# Side-chain changes in a nanobody designed against a bacterial anti-sigma factor antagonist

The target was a bacterial anti-sigma factor antagonist: MELRTTLNDTEMTIALSGELNTLTSPKLAAEIAAHIERINSLIMDFKECDYVSSAGIRVLLSTFKTLKKKQGNMQLINIGENFKEVLDATGLDAVFGLI

The starting binder was a nanobody (VHH): QVQLVESGGGLVQPGGSLRLSCAASGFPLRYFQMNWVRQPPGKGLEWVSGIADITGVTTYADSVEGRFTIIRDNDKKMVYLQMTSLKTEDTAVYYCAKDSFYGQDPRDPEGLEISEGQGTQVTVSS

Predicted starting complex, target first:
Amino acid sequence: MELRTTLNDTEMTIALSGELNTLTSPKLAAEIAAHIERINSLIMDFKECDYVSSAGIRVLLSTFKTLKKKQGNMQLINIGENFKEVLDATGLDAVFGLI
Amino acid sequence: QVQLVESGGGLVQPGGSLRLSCAASGFPLRYFQMNWVRQPPGKGLEWVSGIADITGVTTYADSVEGRFTIIRDNDKKMVYLQMTSLKTEDTAVYYCAKDSFYGQDPRDPEGLEISEGQGTQVTVSS
């Protein structure tokens, strides 16, 4: 699991490569936590990450709520078919504003 | 529709063994941590064990570690709980539960999507 982070003012982009699962989601959570107080916008790029488990979704939801409380936003982009299947099955596509 | 159907409970003596089964349907099982929770008589829900997503990492409550084994079979869409060295305090209704991801900890009953069924009764008595 590799993370590539770019910062532009208060906007952070994290590109994920690999699987977001029980073993890898702590790395993502730590990267977000390191920057969360200084950003208002987070873009998550899933172009190279099509497996996202419930452990990964927990990190995404926790982050979404944190940003929403401070009137920020979170976007998920380049969602593959397998991750979309999980979002559809859980109704989280509506929560993340994808529909 | 998410459906979780438990079976395999029964009456056993202390020191006995049972294997519980959970048939899971209506969601892509391999992406979710699956759990067993139990409700002892007159008490609230208590998390027992979990088995992670595709990684297969298992976790156990301190009270059952070393005695219980959680198993998943993604092809058959089954989750099992192999129980050994059963004690009277293991008496409870056991439920299969899917990680809902809304809590901070998948081991917290608040963060679990528990079956709508009646569970499976395990009674450990002399």

The site included target loop residues N21 to L23 and Y51 to S53, a helix carrying S54, I57, R58 and L61, and a helical stretch from N82 to L92. Numbering runs sequentially along each chain, without an antibody scheme.

All structures and binding effects here were predicted by a model, so experiments might show something different. Each round changed the template, meaning the best nanobody so far, and changes were kept only where stated.

## Round 1: D99L

Binder D99 formed a salt bridge with target R58 and a hydrogen bond with target S54. With leucine there, predicted affinity was far lower. The variant could not be placed reliably on the target, probably because leucine can supply neither polar interaction.

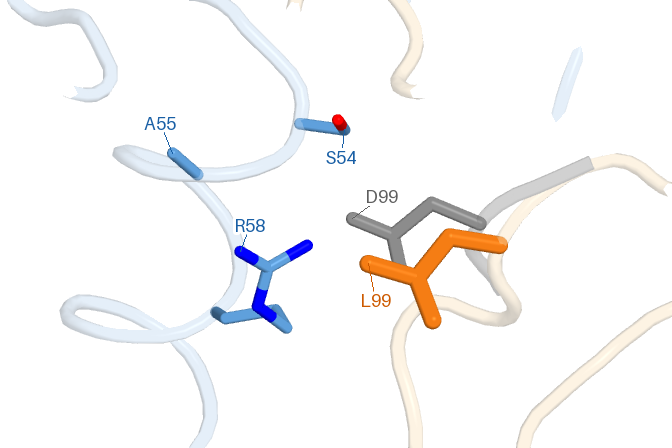
D99L near target S54, A55 and R58, with the old side chain gray, the new one orange and target residues blue. In every panel, a dashed line is a polar contact in that particular model; a bond that most other predictions lack is treated as absent in the text.

## Round 2: Y31Q+V57M

Y31 lay against target Y51 and V86, with a backbone hydrogen bond to target S54, while V57 touched target L23. The pair underperformed in silico. Both replacements kept those contacts, leaving no clear explanation, though glutamine may cover that patch less well than an aromatic ring.

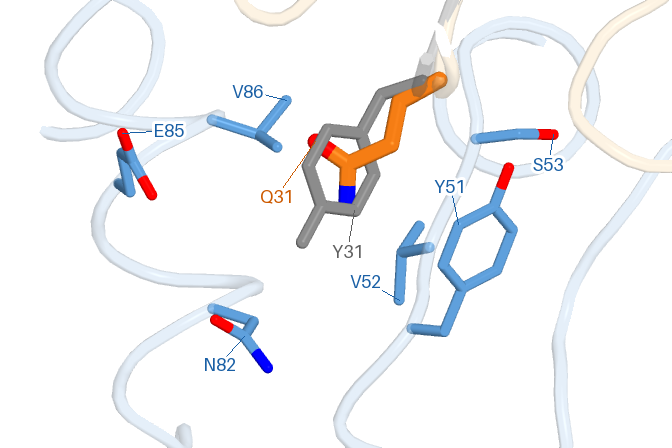
Y31Q beside target Y51, E85 and V86.

## Round 3: I54D+Q104D

I54 rested on target Y51 and made a backbone hydrogen bond to it, while Q104 only grazed target R58. The modelled interaction became much weaker. D54 hydrogen-bonded to target T22 and S53, already partners of binder D53. Meanwhile, binder R30 and Y31 traded target Y51 for E85, and Y31 lost its backbone bond to target S54. Adjacent aspartates may have pulled the binder out of register.

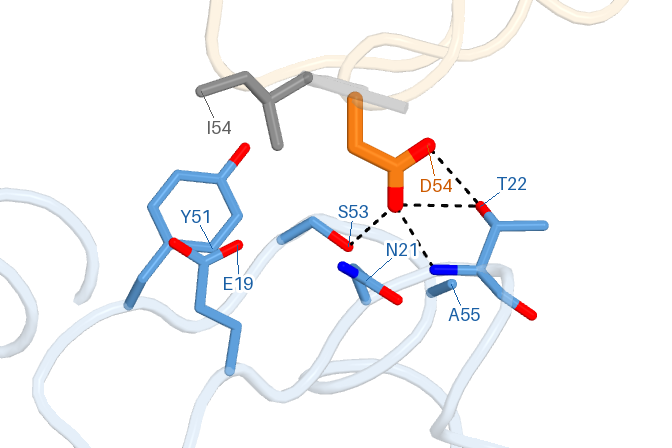
I54D among target E19, T22, Y51 and S53.

## Round 4: Y31R+Q33H+A52Y+F101S

Y31 and Q33 made backbone hydrogen bonds to target S54, A52 touched target T22, and F101 contacted target I57, R58, L61, T90 and L92. The variant was predicted to bind far worse. No dependable complex emerged, and no single change could be blamed.

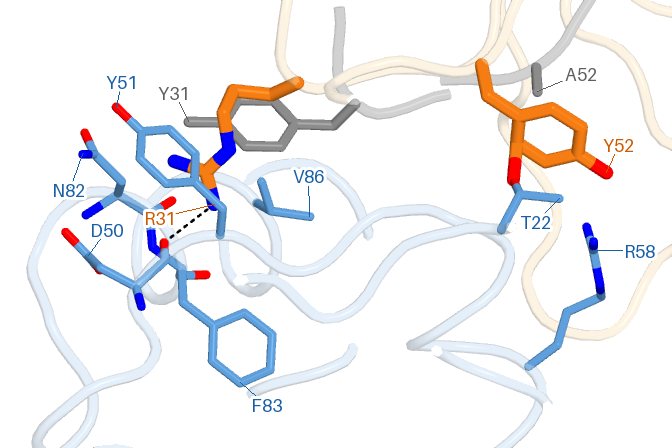
Y31R and A52Y with target T22, Y51 and V86.

## Round 5: F32S+A52Q+I54L+T55L

F32 sat against target S54 and T90, while A52, I54 and T55 covered the target's N21 to L23 loop and Y51. Predicted affinity fell sharply. The binding geometry was uncertain, with lost aromatic packing and crowding at the loop both plausible causes.

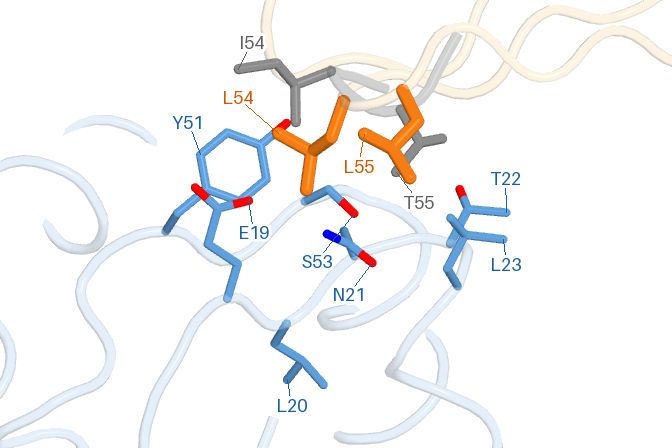
T55L and I54L, laid onto the template's pose, near target N21, L23 and Y51.

## Round 6: V57I

V57 leaned on target L23. Isoleucine left predicted affinity about the same, so the template kept valine. The contact persisted, suggesting that the extra carbon fitted but added little.

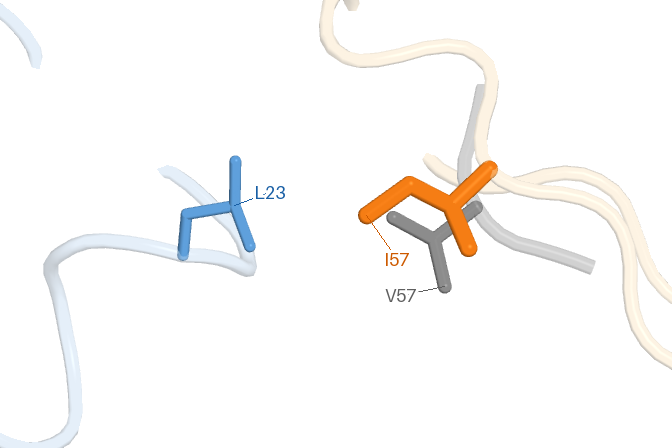
V57I next to target L23.

## Round 7: F101G

The F101 ring lay among target I57, R58, L61, T90 and L92. Glycine outperformed it by a wide margin in silico, and this variant became the template.

G101 itself hardly reached the target, but other contacts rearranged. Binder K98 gained a hydrogen bond to the backbone of target A89, F32 exchanged target S54 for A89, and P28 moved from target A89 to E85. Binder V57 eased away from target L23. The ring may have propped the surfaces apart, or glycine may have allowed a better loop shape. A side chain can touch a broad surface and still fit poorly.

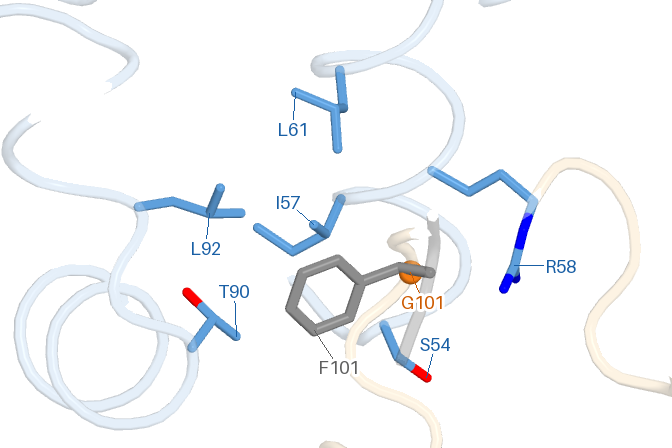
F101G with target I57, R58, L61, T90 and L92.

## Round 8: Q104V+D105G

Both original residues merely brushed target R58. The variant was predicted to bind much worse and had no reliable placement. Such faint contacts did not explain the loss, though D105 may have supported the loop's shape.

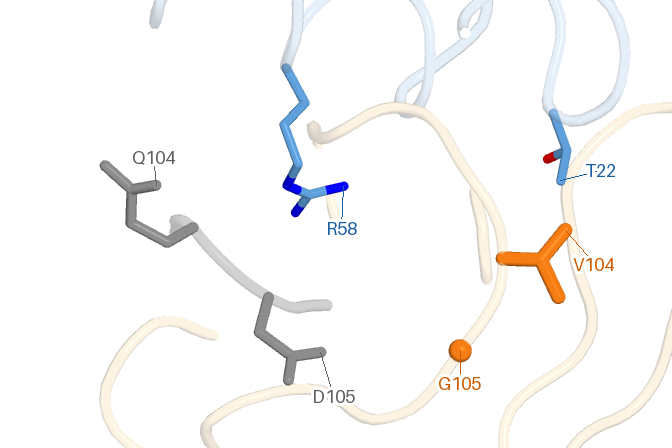
Q104V and D105G, overlaid on the template's pose, with target T22 and R58.

## Round 9: F32I+Q104W

F32 now covered target V86, A89 and T90, while Q104 remained at the fringe of target R58. The modelled interaction weakened greatly. W104 reached target S62 and K65, but I32 made only glancing contact, and binder S100 and Y102 lost their contacts with target T90. The new packing apparently could not offset the loosening around that threonine.

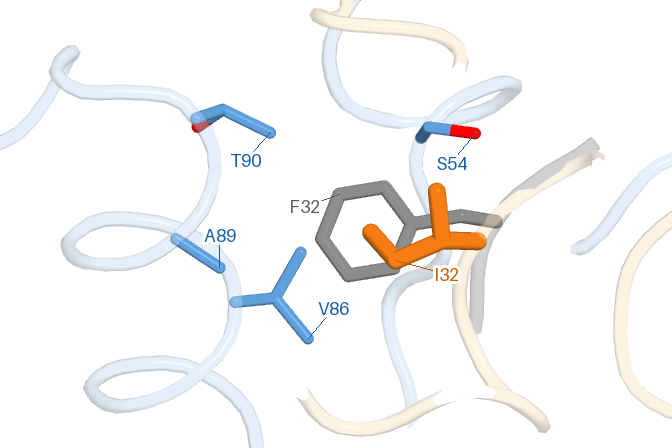
F32I facing target V86, A89 and T90.

## Round 10: S100N+Q104D

S100 touched target T90, and Q104 skimmed target R58. Predicted affinity was higher, and both changes entered the template. The new residues kept similar contacts, while binder Y102 gained a backbone hydrogen bond to target R58. Asparagine may have adjusted the loop, or aspartate may have suited the nearby positive charge. Q104D's presence here also made I54D the likelier problem in round 3.

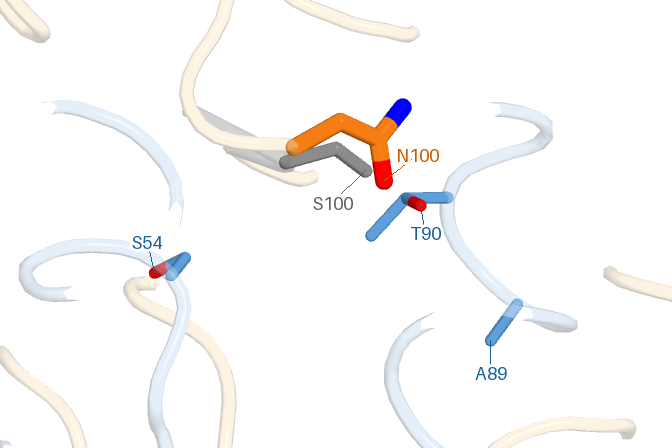
S100N near target S54, A89 and T90.

## Round 11: Y31L+D53Q+V57L+Y102D

Y31 contacted target Y51 and V86, D53 hydrogen-bonded to target T22 and S53, and V57 grazed target L23. Y102 linked target R58, T90 and L92. This combination underperformed badly in silico. Its orientation was unresolved, perhaps because packing and hydrogen bonds were disturbed across the site.

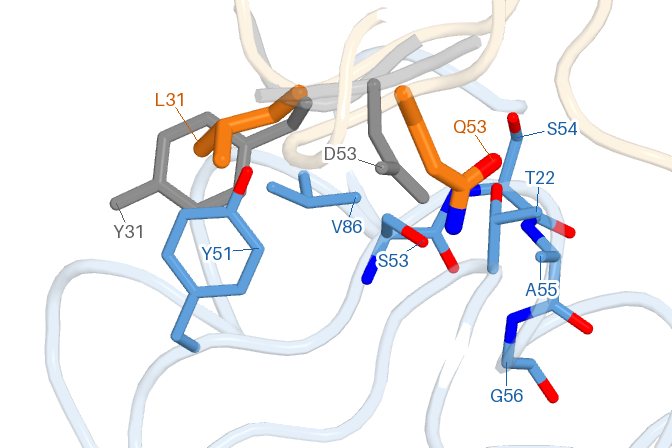
D53Q and Y31L, placed in the template's pose, near target T22, Y51, S53 and V86.

## Round 12: P28K+P106W

P28 rested against target E85 and P106 against target R58. The variant was predicted to bind worse. K28 added a salt bridge to target E85 and a hydrogen bond to target N82, but W106 scarcely met the arginine. Lost packing or lost proline rigidity may have outweighed the new polar contacts.

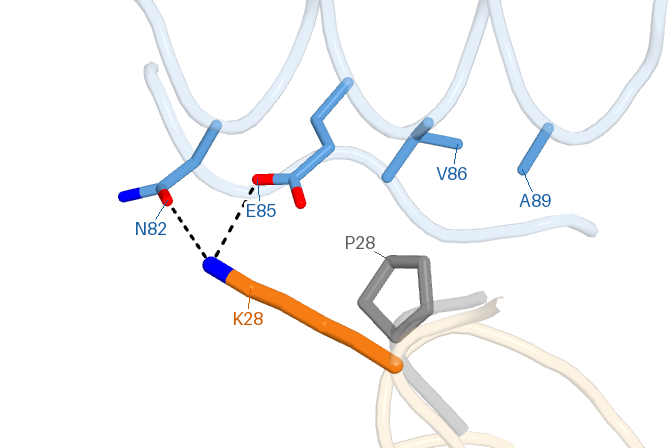
P28K beside target N82 and E85.

## Round 13: P28D+F32H+G101K+P106L

The prolines touched target E85 and R58, F32 covered target V86, A89 and T90, and G101 made little contact. Predicted affinity dropped steeply, with no trustworthy arrangement of the complex. An acid near target E85 or renewed bulk at binder position 101 could have contributed.

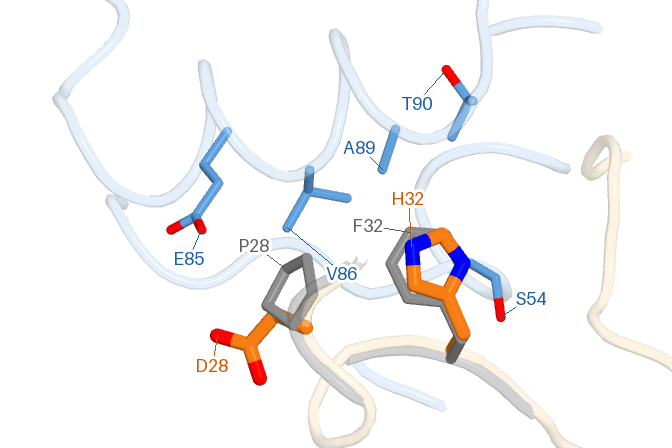
F32H and P28D, set onto the template's pose, with target E85, V86, A89 and T90.

## Round 14: R30F+F32Q+D53S+D104W

R30 made a backbone hydrogen bond to target Y51, F32 packed around target A89, D53 bonded to target T22 and S53, and D104 brushed target R58. The modelled interaction was far weaker. No clear binding mode remained, plausibly because the aromatic ring and the hydrogen-bonding carboxylate were removed together.

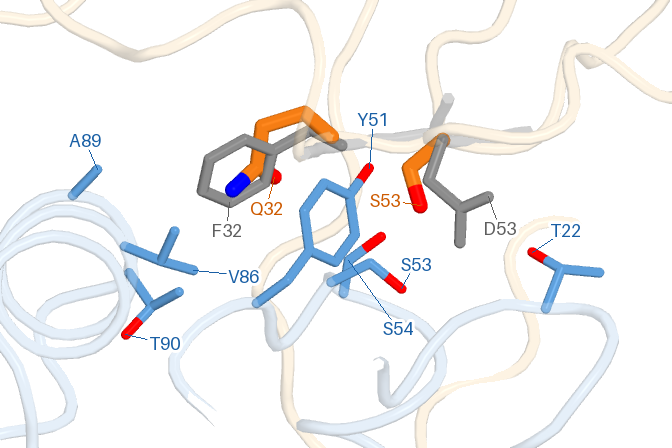
D53S and F32Q, overlaid on the template's pose, near target T22, S53, V86 and T90.

## Round 15: P106Q

P106 lay against target R58. Glutamine underperformed it in silico. Like tryptophan earlier, Q106 largely lost that contact, suggesting that proline's compact, rigid ring held the loop against the arginine.

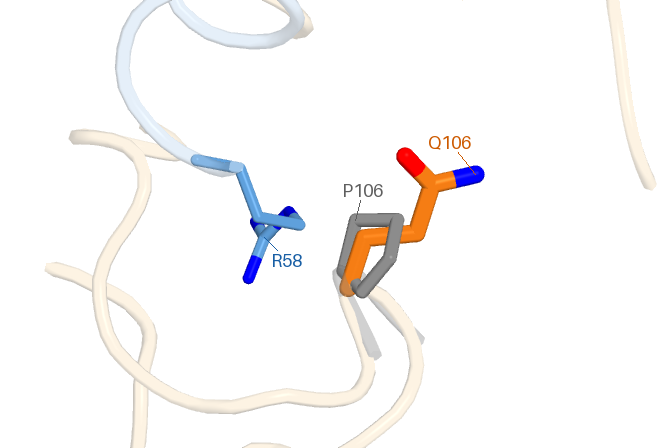
P106Q alongside target R58.

## Round 16: D53Y+N100L

D53 nestled among target N21, T22 and S53, and N100 touched target T90. The pair was predicted to bind far worse and could not be positioned with confidence. Tyrosine was probably too large for that polar niche, although leucine's effect was not isolated.

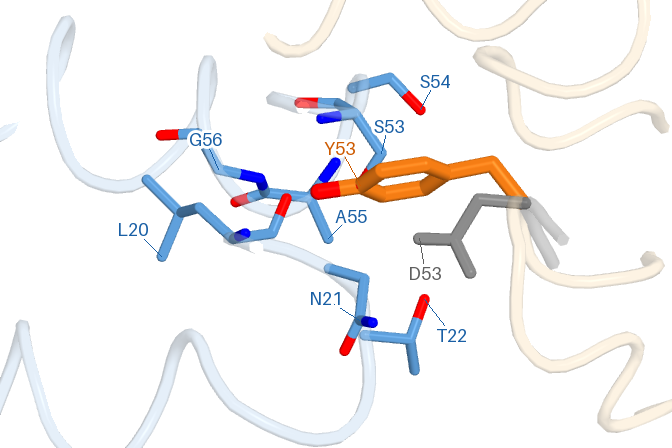
D53Y, laid onto the template's pose, among target N21, T22 and S53.

## Round 17: P28R+D53S+V57L+K98Y

P28 touched target E85, and V57 skimmed target L23. D53 hydrogen-bonded to target T22 and S53, and K98 to the backbone of target A89. Predicted affinity was much lower. The complex was too uncertain to interpret, but losing those side-chain hydrogen bonds was a plausible cause.

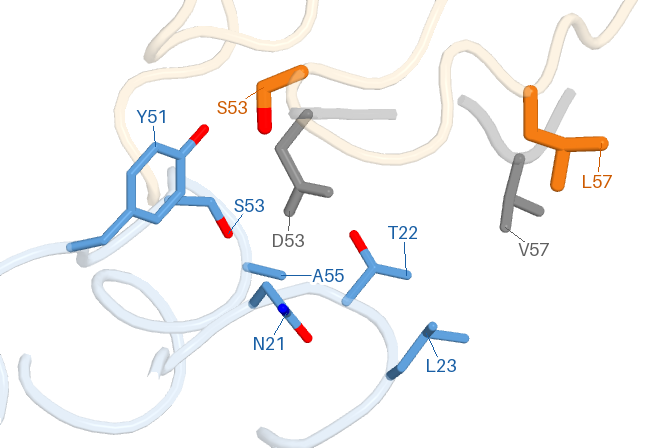
D53S and V57L with target T22, L23 and S53.

## Round 18: F32Y+A52Y+D99S+P106Y

F32 met target V86, A89 and T90, A52 met target T22, and D99 and P106 both engaged target R58. The variant underperformed heavily in silico. It lacked a settled placement, possibly because bulk was added just as the salt bridge was removed.

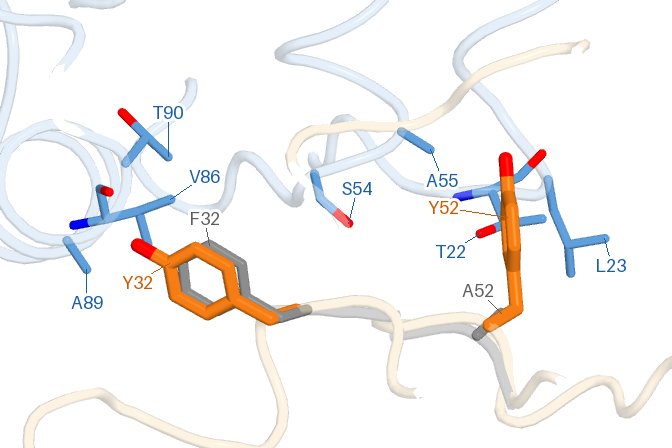
F32Y and A52Y, placed in the template's pose, near target T22, V86 and T90.

## Round 19: R30Q+I54R+E110A+I114V

R30 and I54 made backbone hydrogen bonds to target Y51, which I54 also packed against. E110 and I114 had no consistent target contact. The modelled interaction got stronger, and all the changes were kept.

Q30 and R54 preserved the contacts with target Y51, and R54 added a salt bridge to target E19. Binder V57 and D99 regained packing against target L23 and S54, respectively. Arginine offers a long stem for packing and a positive tip, an explanation consistent with the poor showing of the I54D variant. Still, its contribution was not separated from the others.

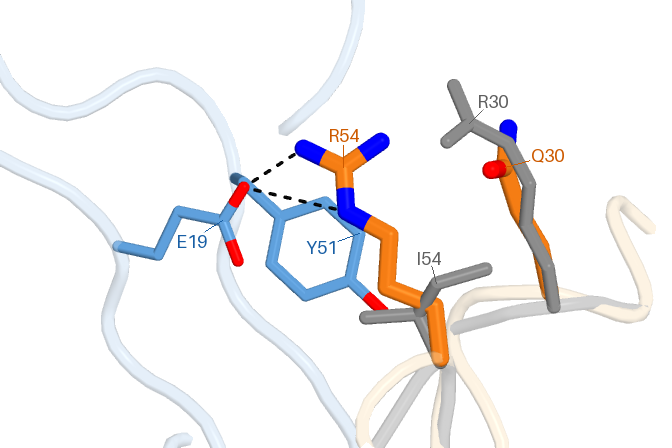
I54R and R30Q with target E19 and Y51.

## The resulting design

The best design came from round 19, carried R30Q+I54R+S100N+F101G+Q104D+E110A+I114V, and was predicted to bind far better than the start.

Its sequence was: QVQLVESGGGLVQPGGSLRLSCAASGFPLQYFQMNWVRQPPGKGLEWVSGIADRTGVTTYADSVEGRFTIIRDNDKKMVYLQMTSLKTEDTAVYYCAKDNGYGDDPRDPAGLEVSEGQGTQVTVSS

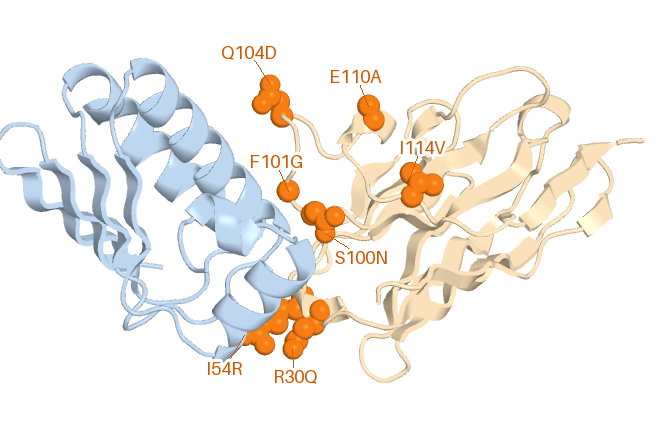
The whole final complex, with the target pale blue, the binder pale orange and side chains that differ from the start as orange spheres.

## What this target wants from a binder

Against the target's loops, the predictions favored a compact acid at binder position 53, hydrogen-bonding to target T22 and S53. It was flanked by a small A52 and a long, positive R54 that reached target E19. Every variant replacing A52 or D53 fared far worse, though all carried other changes.

Aromatic residues were favored at binder positions 31 and 32, covering target Y51, V86, A89 and T90. Binder K98 and Y102 added hydrogen bonds to the backbone of target A89 and T90.

The clearest evidence, from single changes, lay around target R58. There the predictions favored an acid at binder position 99, proline at 106, and glycine over phenylalanine at 101. Elsewhere, position 57 accepted valine or isoleucine.

The predictions argued against removing the D99 charge or putting a large ring at 101 and, less directly, against bulk at 52 or 53, an acid at 54, or replacing F32.